# Mutations in a minibinder directed at an HNH domain-containing protein

A tyrosine projecting from a helix was the most distinctive residue of the site examined on the target, an HNH domain-containing protein. The starting minibinder, 94 residues long, was modelled with its strands and loops lying across this ring and the surrounding surface. All structures and binding effects described here came from computation rather than experiment.

Target sequence (possibly one domain of the protein): MTEQQEKQRRYALAKSGGVCEVCGQRPLCGALQGAHRIGNTKSNRAKYGDFIIDHILNIGMTCSLRCNDALDISRNEGACIALCKAIYEREALKYQTGRQ

Starting binder: QLGRLEERNGVRIFLSRSPGAVEFMVLATGRVARRLRRLIRRLGVDPDNLNVSPDPAARAAAGADEDDVEPFVILRVPNDPRIVRRILRFLRNA

A model of the two together, with the target as the first chain:
């Protein structure tokens, strides 16, 4: 796991408040896992870029393989494109309000 | 992995650096995407390093107008200042 991936996981865990994004349950300590909305595959990295795949908005915390699979939007190209554009707009907002 | 944003003449560019490569995210027209593909060929960059979503070939095959959608464009190039500057110059003047 890269330093960047660990940083995004820690932030996603804090943002989640300790609950699974999909089912809403609060599992026992250490049960949440980071899951990609746009799956972390070579094909998706080629298609959408490494910045998108590694972006914190592409990561959600889930409690199980079932919830992990439910988070995955990779087969819905429209949803993937919408997320990519939302990430772009989030980054644009940072430049307009706080300078990165 | 630092991102940089630039917006000029209706073309929106986000540039991200990683070891050995520069990744451009571009919100532009299909025309800009086609011209960008031709440019990178001239620069010796593999045209497969450019990805346009939704796929323009699939849309054309279905009879869709190329200008009906603002594509999301990903371009990955070597971290070579001559290549990067040439691409930025193109996008700024598109």
């Amino acid at each position: 796991m890269t330093e960047q991936q660990e940083k995004q996981r820690r932030y996603a865990l804090a943002k989640s408040g300790g609950v699974c994004e999909v089912c809403g349950q609060r599992p026992l300590c250490g049960a949440l896992q980071g899951a990609h909305r746009i799956g972390n595959t070579k094909s998706n990295r080629a298609k959408y870029g490494d910045f998108i795949i590694d972006h914190i908005l592409n990561i959600g915390m889930t409690c199980s393989l079932r919830c992990n699979d439910a988070l995955d939007i990779s087969r819905n190209e429209g949803a993937c494109i919408a997320l990519c554009k939302a990430i772009y707009e989030r980054e644009a907002l940072k430049y307009q309000t706080g300078r990165q | 992995q630092l991102g940089r944003l630039e917006e000029r003449n209706g073309v929106r560019i986000f540039l991200s650096r990683s070891p050995g490569a520069v990744e451009f995210m571009v919100l532009a027209t299909g025309r800009v995407a086609r011209r960008l593909r031709r440019l990178i060929r001239r620069l010796g960059v593999d045209p497969d390093n450019l990805n346009v979503s939704p796929d323009p070939a699939a849309r054309a095959a279905a009879g869709a107008d190329e200008d009906d959608v603002e594509p999301f464009v990903i371009l990955r190039v070597p971290n070579d200042p001559r290549i990067v500057r040439r691409i930025l110059r193109f996008l700024r003047n598109a």

Each design was compared with its parent sequence, the best binder up to that point. All mutations were in the binder.

(1) E6L and F14H were made together. Binder Glu6 had only grazed target Tyr88, whereas Phe14 had rested against target Phe51, Tyr88, Glu91 and Tyr95. The design was predicted to bind worse and gave no reliable model of the complex. A polar histidine may have suited the aromatic surroundings poorly, although the two effects could not be separated.

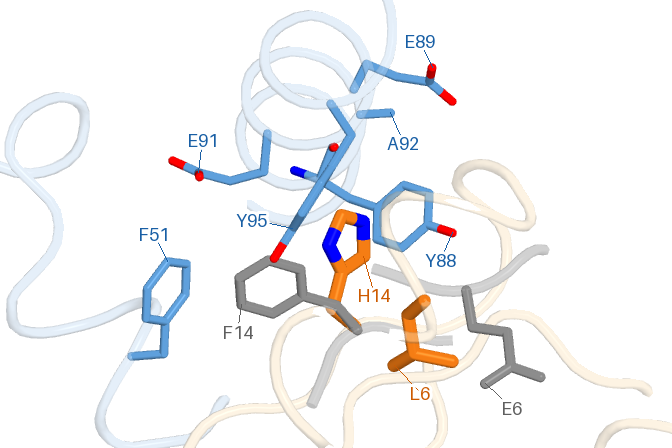
F14H and E6L overlaid on the parent pose near target Phe51, Tyr88 and Tyr95, with old side chains gray, new ones orange and target residues blue. In every panel, a dashed line is a polar contact in that particular model; the text goes by what most predictions agree on, which may be fewer bonds.

(2) E70K changed a loop residue whose backbone had hydrogen-bonded to target Lys85. It was expected to reduce affinity greatly, and the binder could not be placed with confidence. Because lysine can make the same backbone bond, repulsion between the new positive charge and Lys85 was a plausible cause.

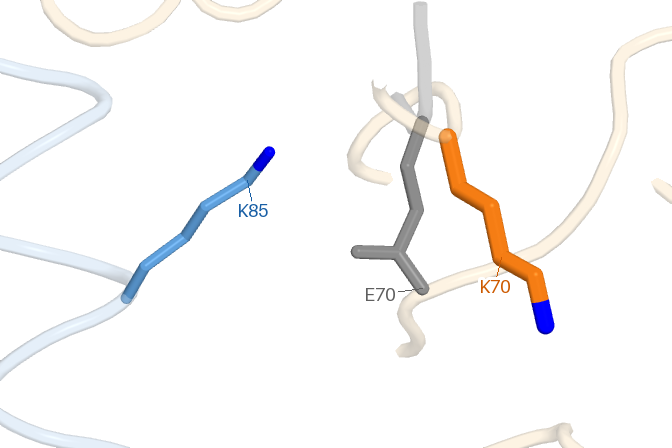
E70K overlaid on the parent pose beside target Lys85.

(3) E70V was combined with R76Q. Binder Glu70 had bonded through its backbone to target Lys85, while Arg76 had formed a salt bridge with target Asp50 and a hydrogen bond to the backbone of target Arg45. Predicted binding was far worse, with no dependable pose. Glutamine cannot form the salt bridge, which may have mattered, but neither mutation was tested alone.

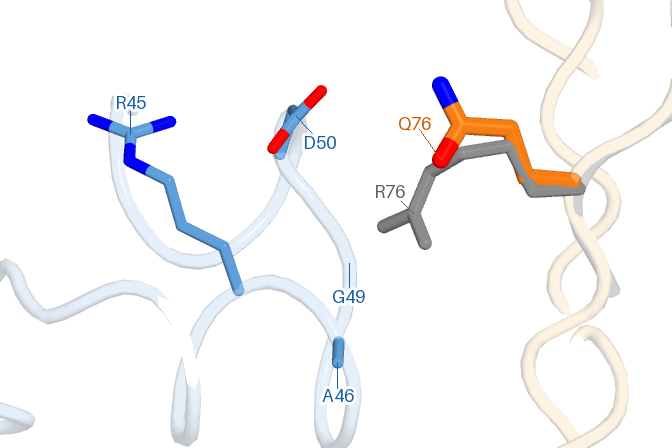
R76Q overlaid on the parent pose near target Arg45 and Asp50.

(4) R12K replaced an arginine that had lain against target Tyr88 and formed a salt bridge with Glu89. Expected affinity was about the same, and the mutation was not kept. The lysine still touched Tyr88, but the salt bridge disappeared, as did the hydrogen bond between the backbone of binder Ile13 and Tyr88. Neither bond appeared essential.

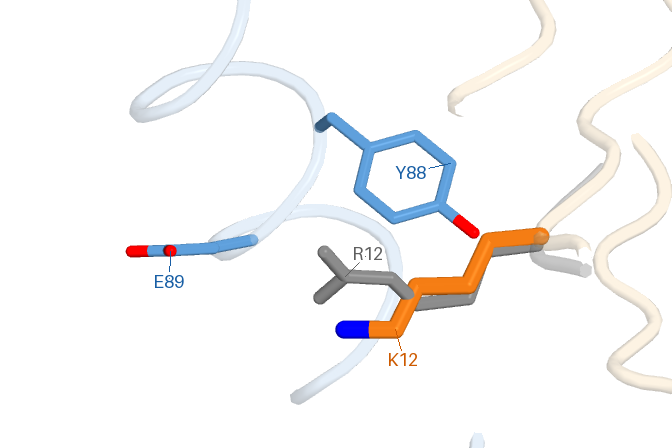
R12K with target Tyr88 and Glu89.

(5) M25E altered a strand residue that had contacted target Phe51 and Ile52. The design was predicted to bind much worse, and its placement was uncertain. The likely reason was the cost of stripping water from a carboxylate to set it against hydrophobic side chains.

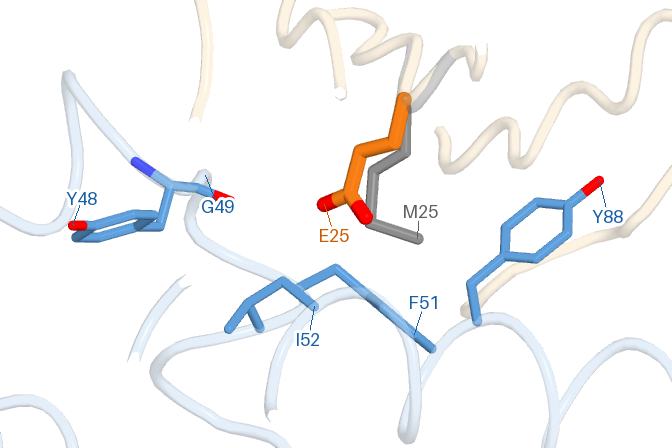
M25E overlaid on the parent pose near target Phe51 and Ile52.

(6) E23W was paired with L27F. Binder Glu23 had touched target Gly49 and hydrogen-bonded to the backbone of Asp50 and Phe51, despite the like charge of Asp50. Binder Leu27 had contacted target Lys85 and Tyr88. The pair was expected to reduce affinity, and no reliable pose emerged. Loss of the glutamate's hydrogen bonds or crowding by either ring could have been responsible.

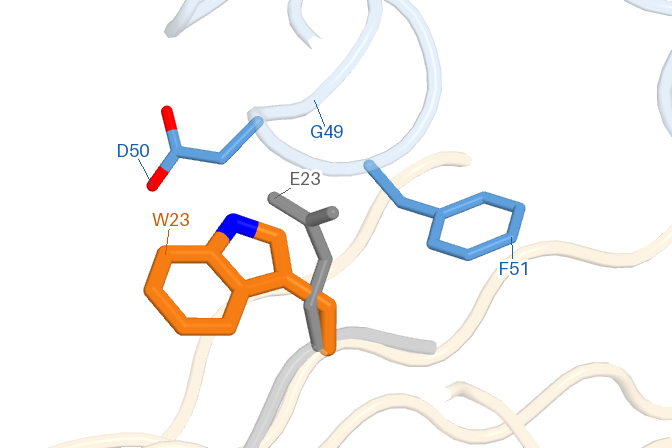
E23W overlaid on the parent pose beside target Gly49, Asp50 and Phe51.

(7) S16M and S53Q enlarged two strand serines, the first of which had brushed target Phe51 while the second sat against target Ile81. The model predicted worse binding and did not settle on a pose, leaving no contacts to show which longer side chain was unfavorable.

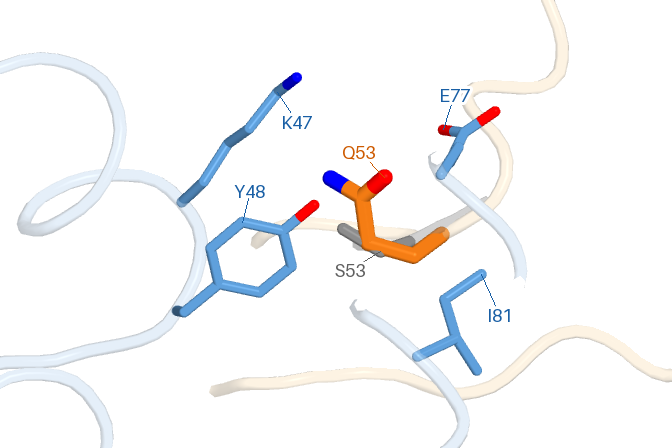
S53Q with target Lys47, Tyr48, Glu77 and Ile81.

(8) S53L, made alone, replaced the serine that had sat against target Ile81. It was expected to enhance affinity, and the design became the parent sequence. The leucine reached both Tyr48 and Ile81 of the target, probably filling a hydrophobic space that serine had left open. Binder Phe72 also gained contact with target Lys85 and Tyr88, while binder Ile74 and Arg76 lost their links to target Gly49 and Arg45, respectively.

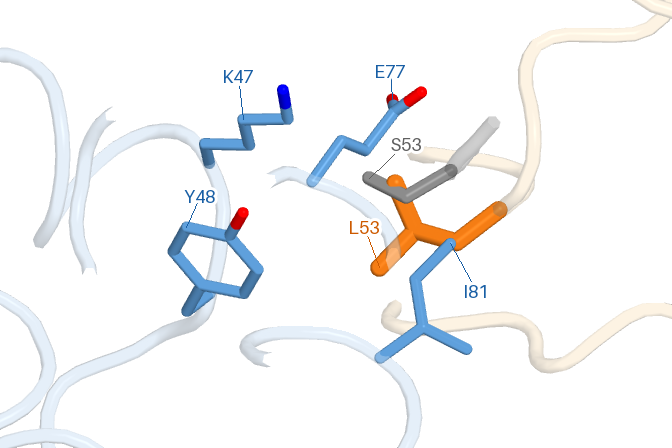
S53L with target Lys47, Tyr48, Glu77 and Ile81.

(9) L5E and P54V changed two loops. Binder Leu5 had lain against target Tyr88, Ala92 and Tyr95, and Pro54 against target Ile81. The design was predicted to bind better, and both mutations were carried forward. The glutamate hydrogen-bonded to Tyr88 while still touching Ala92 and Tyr95. The valine only skimmed target Glu77 and Ile81, but its neighbor Leu53 now reached target Lys47. Either the new bond or a backbone freed from proline's constraint may have helped.

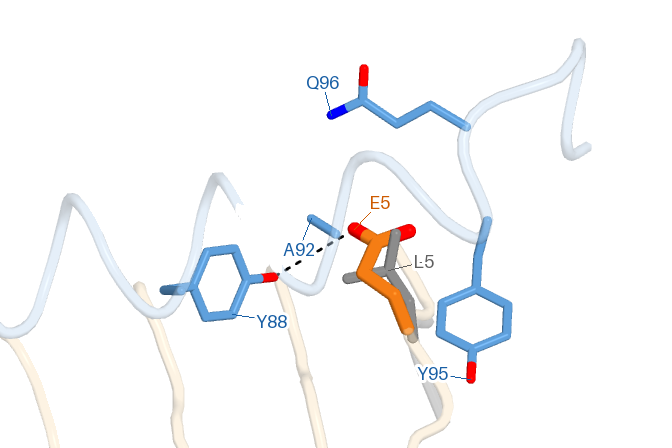
L5E with target Tyr88, Ala92 and Tyr95.

(10) S16K was combined with F72V. Binder Ser16 had by now settled against target Phe51, and Phe72 had spanned target Ile52, Cys84, Lys85 and Tyr88. Affinity was expected to fall. The lysine still touched Phe51, but the valine reached only Lys85, and binder Met25 lost contact with Phe51. A gap left by the phenyl ring was a likely cause, although the lysine may have contributed.

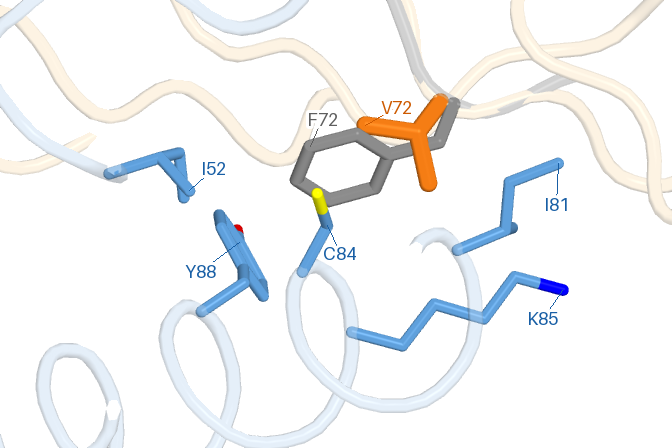
F72V with target Ile52, Cys84, Lys85 and Tyr88.

(11) L27N and L53R replaced two leucines, the first of which had contacted target Tyr88 and the second target Lys47, Tyr48 and Ile81. Far worse binding was predicted, without a trustworthy pose. Both mutations put polar groups where hydrocarbon had met the target, and the arginine may also have been repelled by Lys47.

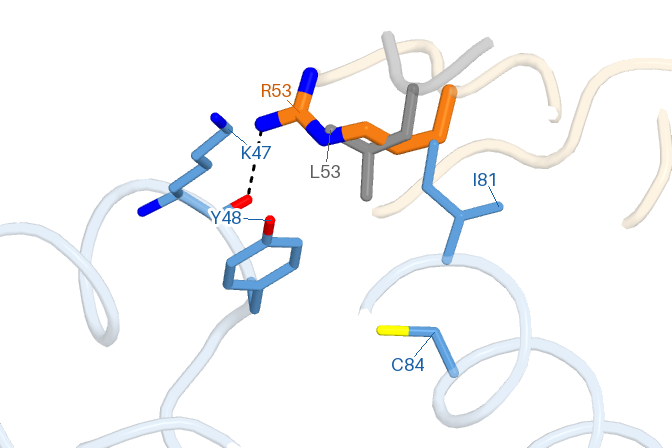
L53R with target Lys47, Tyr48 and Ile81.

(12) E6Q neutralized a strand residue that had no persistent contact with the target. Predicted binding was essentially unchanged, and the parent sequence was retained. The glutamine likewise found no partner. Target Tyr88 lost its hydrogen bonds to binder Glu5 and Ile13 and its contact with binder Arg12, suggesting that these added little.

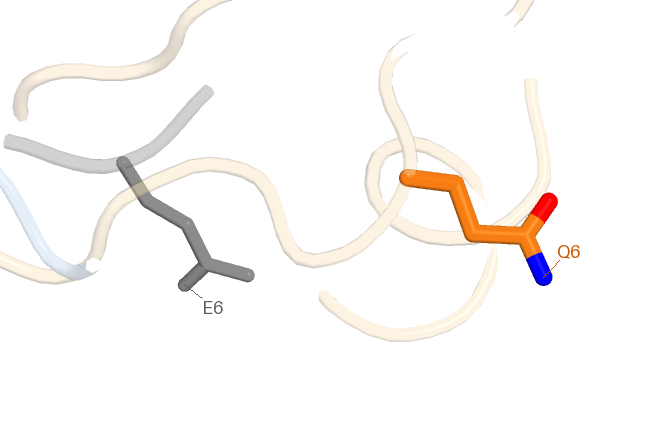
E6Q, with the parent binder overlaid on the new pose and no target residue near enough to draw.

(13) E6D shortened the same unengaged glutamate while preserving its charge. It was expected to leave affinity about the same and was not adopted. The aspartate made no lasting contact, and the bond between binder Glu5 and target Tyr88 again vanished at no evident cost.

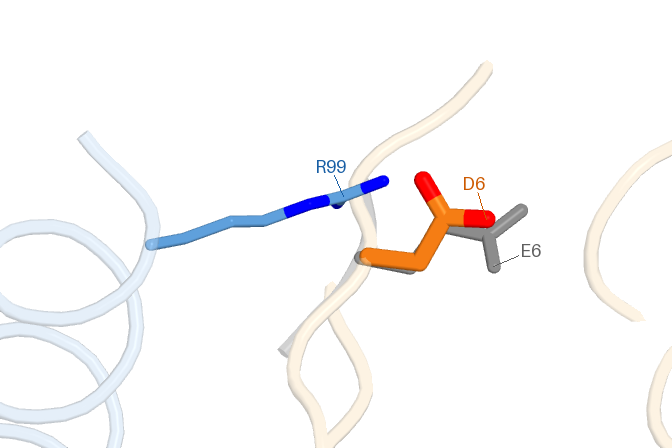
E6D with target Arg99.

(14) F14M replaced the ring that had rested against target Phe51, Tyr88 and Glu91. The design was predicted to bind better and became the parent sequence. The methionine contacted target Tyr88, Glu91 and Ala92, while binder Leu2 came to lie against target Phe51 and Glu91, and binder Arg4 against target Gln100. A flexible but still hydrophobic side chain may have let the binder's N-terminal loop fit more closely.

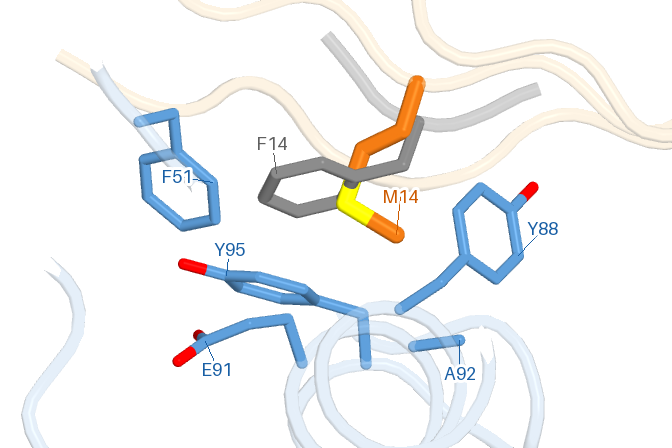
F14M with target Phe51, Tyr88, Glu91 and Ala92.

(15) N51L was made with L53K. Binder Asn51 had hydrogen-bonded to the backbone of target Ala46 and touched Lys47, while binder Leu53 had contacted target Lys47, Tyr48 and Ile81. The mutations were expected to reduce affinity sharply, and the complex could not be modelled reliably. Leucine cannot reproduce the asparagine's hydrogen bond, and lysine would bring a like charge near Lys47, so either could have contributed.

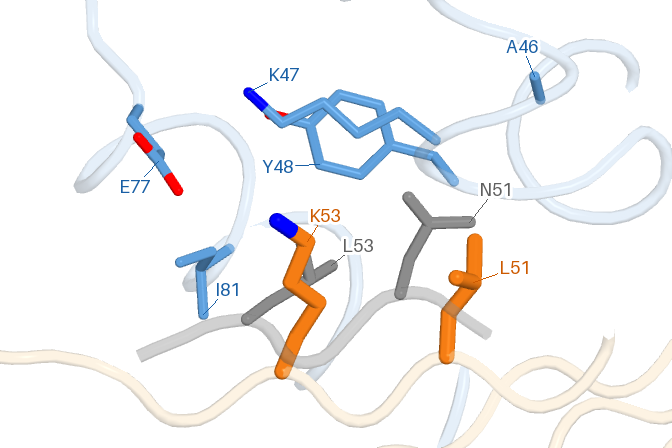
L53K and N51L with target Ala46, Lys47, Tyr48 and Ile81.

(16) V54L lengthened a loop residue that had only glancing contact with target Ile81. Little change in affinity was predicted, and valine was retained. The leucine remained just as peripheral, so its extra carbon probably buried little surface. Binder Arg4 no longer lay against target Gln100.

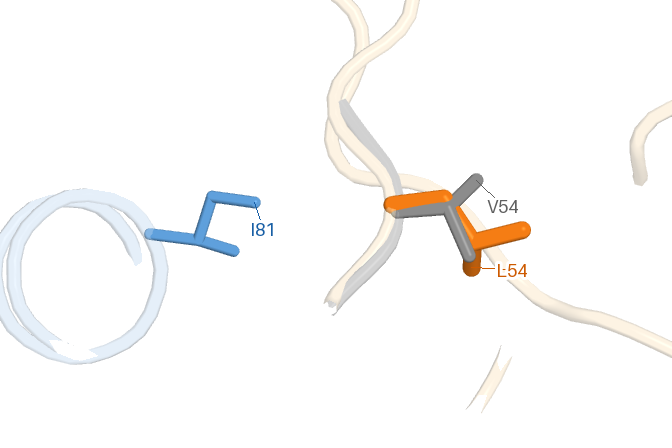
V54L with target Ile81.

(17) S16A and E70I altered the serine against target Phe51 and the glutamate whose backbone had bonded to target Lys85. The design was predicted to bind about as well as the parent sequence, which it did not replace. The alanine kept the Phe51 contact, the isoleucine merely brushed Lys85, and binder Arg4 again stopped resting on target Gln100. Unless the two mutations offset each other, position 70 did not require a negative charge.

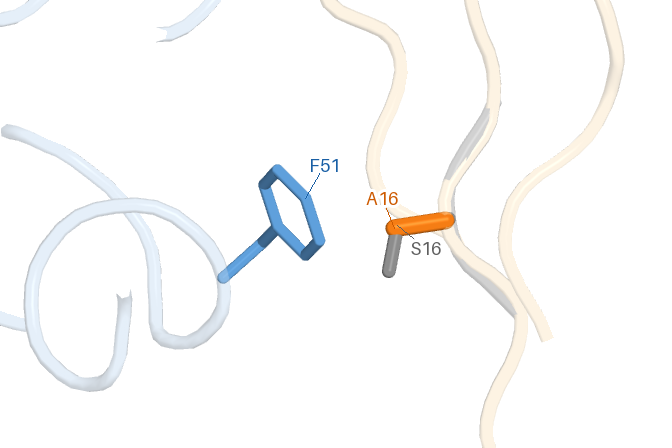
S16A with target Phe51.

(18) S16P placed proline at the strand position that had contacted target Phe51. It was expected to reduce affinity. The proline preserved that contact, and binder Glu5 and Met14 gained contact with target Tyr95. However, binder Leu2 parted from target Phe51 and Glu91, and binder Arg4 from Tyr95. Proline lacks a backbone NH and may have distorted the strand enough to shift the N-terminal loop.

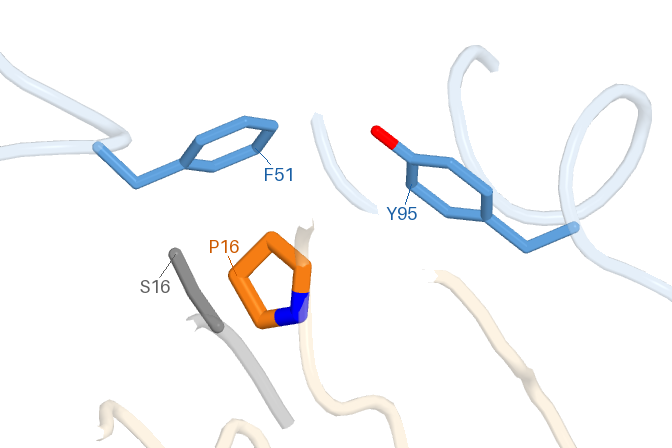
S16P with target Phe51 and Tyr95.

(19) L27F was combined with V69R. Binder Leu27 had touched target Tyr88, whereas Val69 had no regular partner on the target. Predicted binding was worse. The phenylalanine reached target Lys85 and Tyr88, and the arginine made no steady contact. Binder Arg4 no longer rested on target Tyr95 and Gln100, and binder Glu5 lost its bond to Tyr88. The larger ring may have displaced the binder, although the added positive charge could also have mattered.

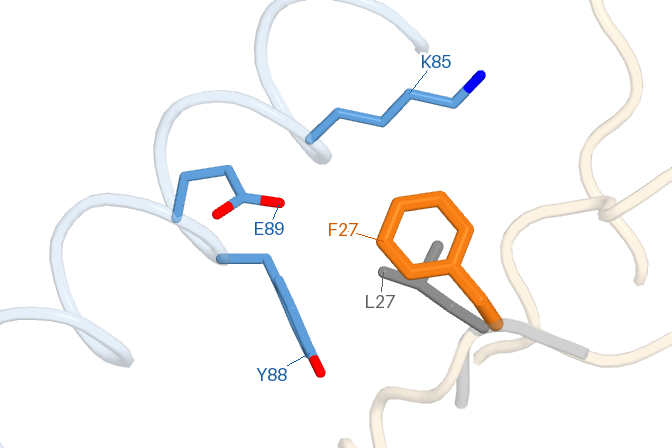
L27F with target Lys85, Tyr88 and Glu89.

Design 14 was the best overall. It carried L5E, F14M, S53L and P54V, had a confidently modelled interface, and was predicted to bind far better than the starting binder.

Final binder: QLGREEERNGVRIMLSRSPGAVEFMVLATGRVARRLRRLIRRLGVDPDNLNVLVDPAARAAAGADEDDVEPFVILRVPNDPRIVRRILRFLRNA

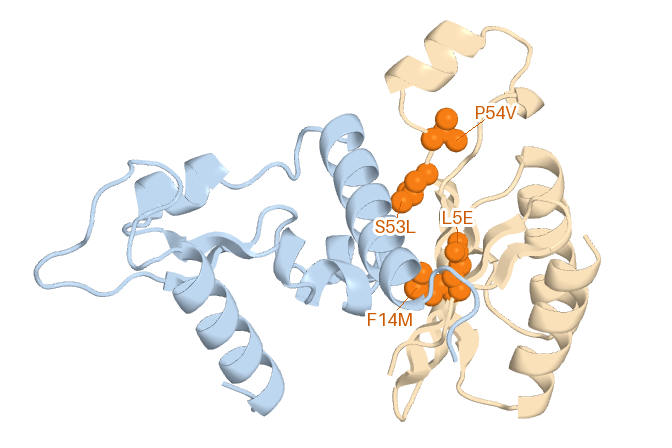
The final complex, with the target pale blue, the binder pale orange and side chains that differ from the start shown as orange spheres.

Taken together, the predictions favored hydrophobic side chains of suitable size over target Tyr48, Phe51, Ile52, Ile81 and Tyr88. Single mutations gave the clearest evidence: in the binder, leucine was preferred to serine at position 53, methionine to phenylalanine at 14, and methionine strongly to glutamate at 25. Paired mutations gave less direct support to binder Leu27 and Phe72, and to Glu5 together with Val54. Position 16 accepted serine or alanine.

Around this core, the favored designs kept binder Glu23 and Asn51, which hydrogen-bonded to the target backbone, and Arg76, which paired with target Asp50, although none of these was mutated alone. Conservative mutations at binder positions 6, 12 and 54 made little predicted difference.

The predictions argued against a negative charge at binder position 25, lysine at 70 and proline at 16. With less certainty, because other mutations accompanied them, they also disfavored histidine at 14, asparagine or phenylalanine at 27, a small side chain at 72, and long polar or positively charged side chains at 53.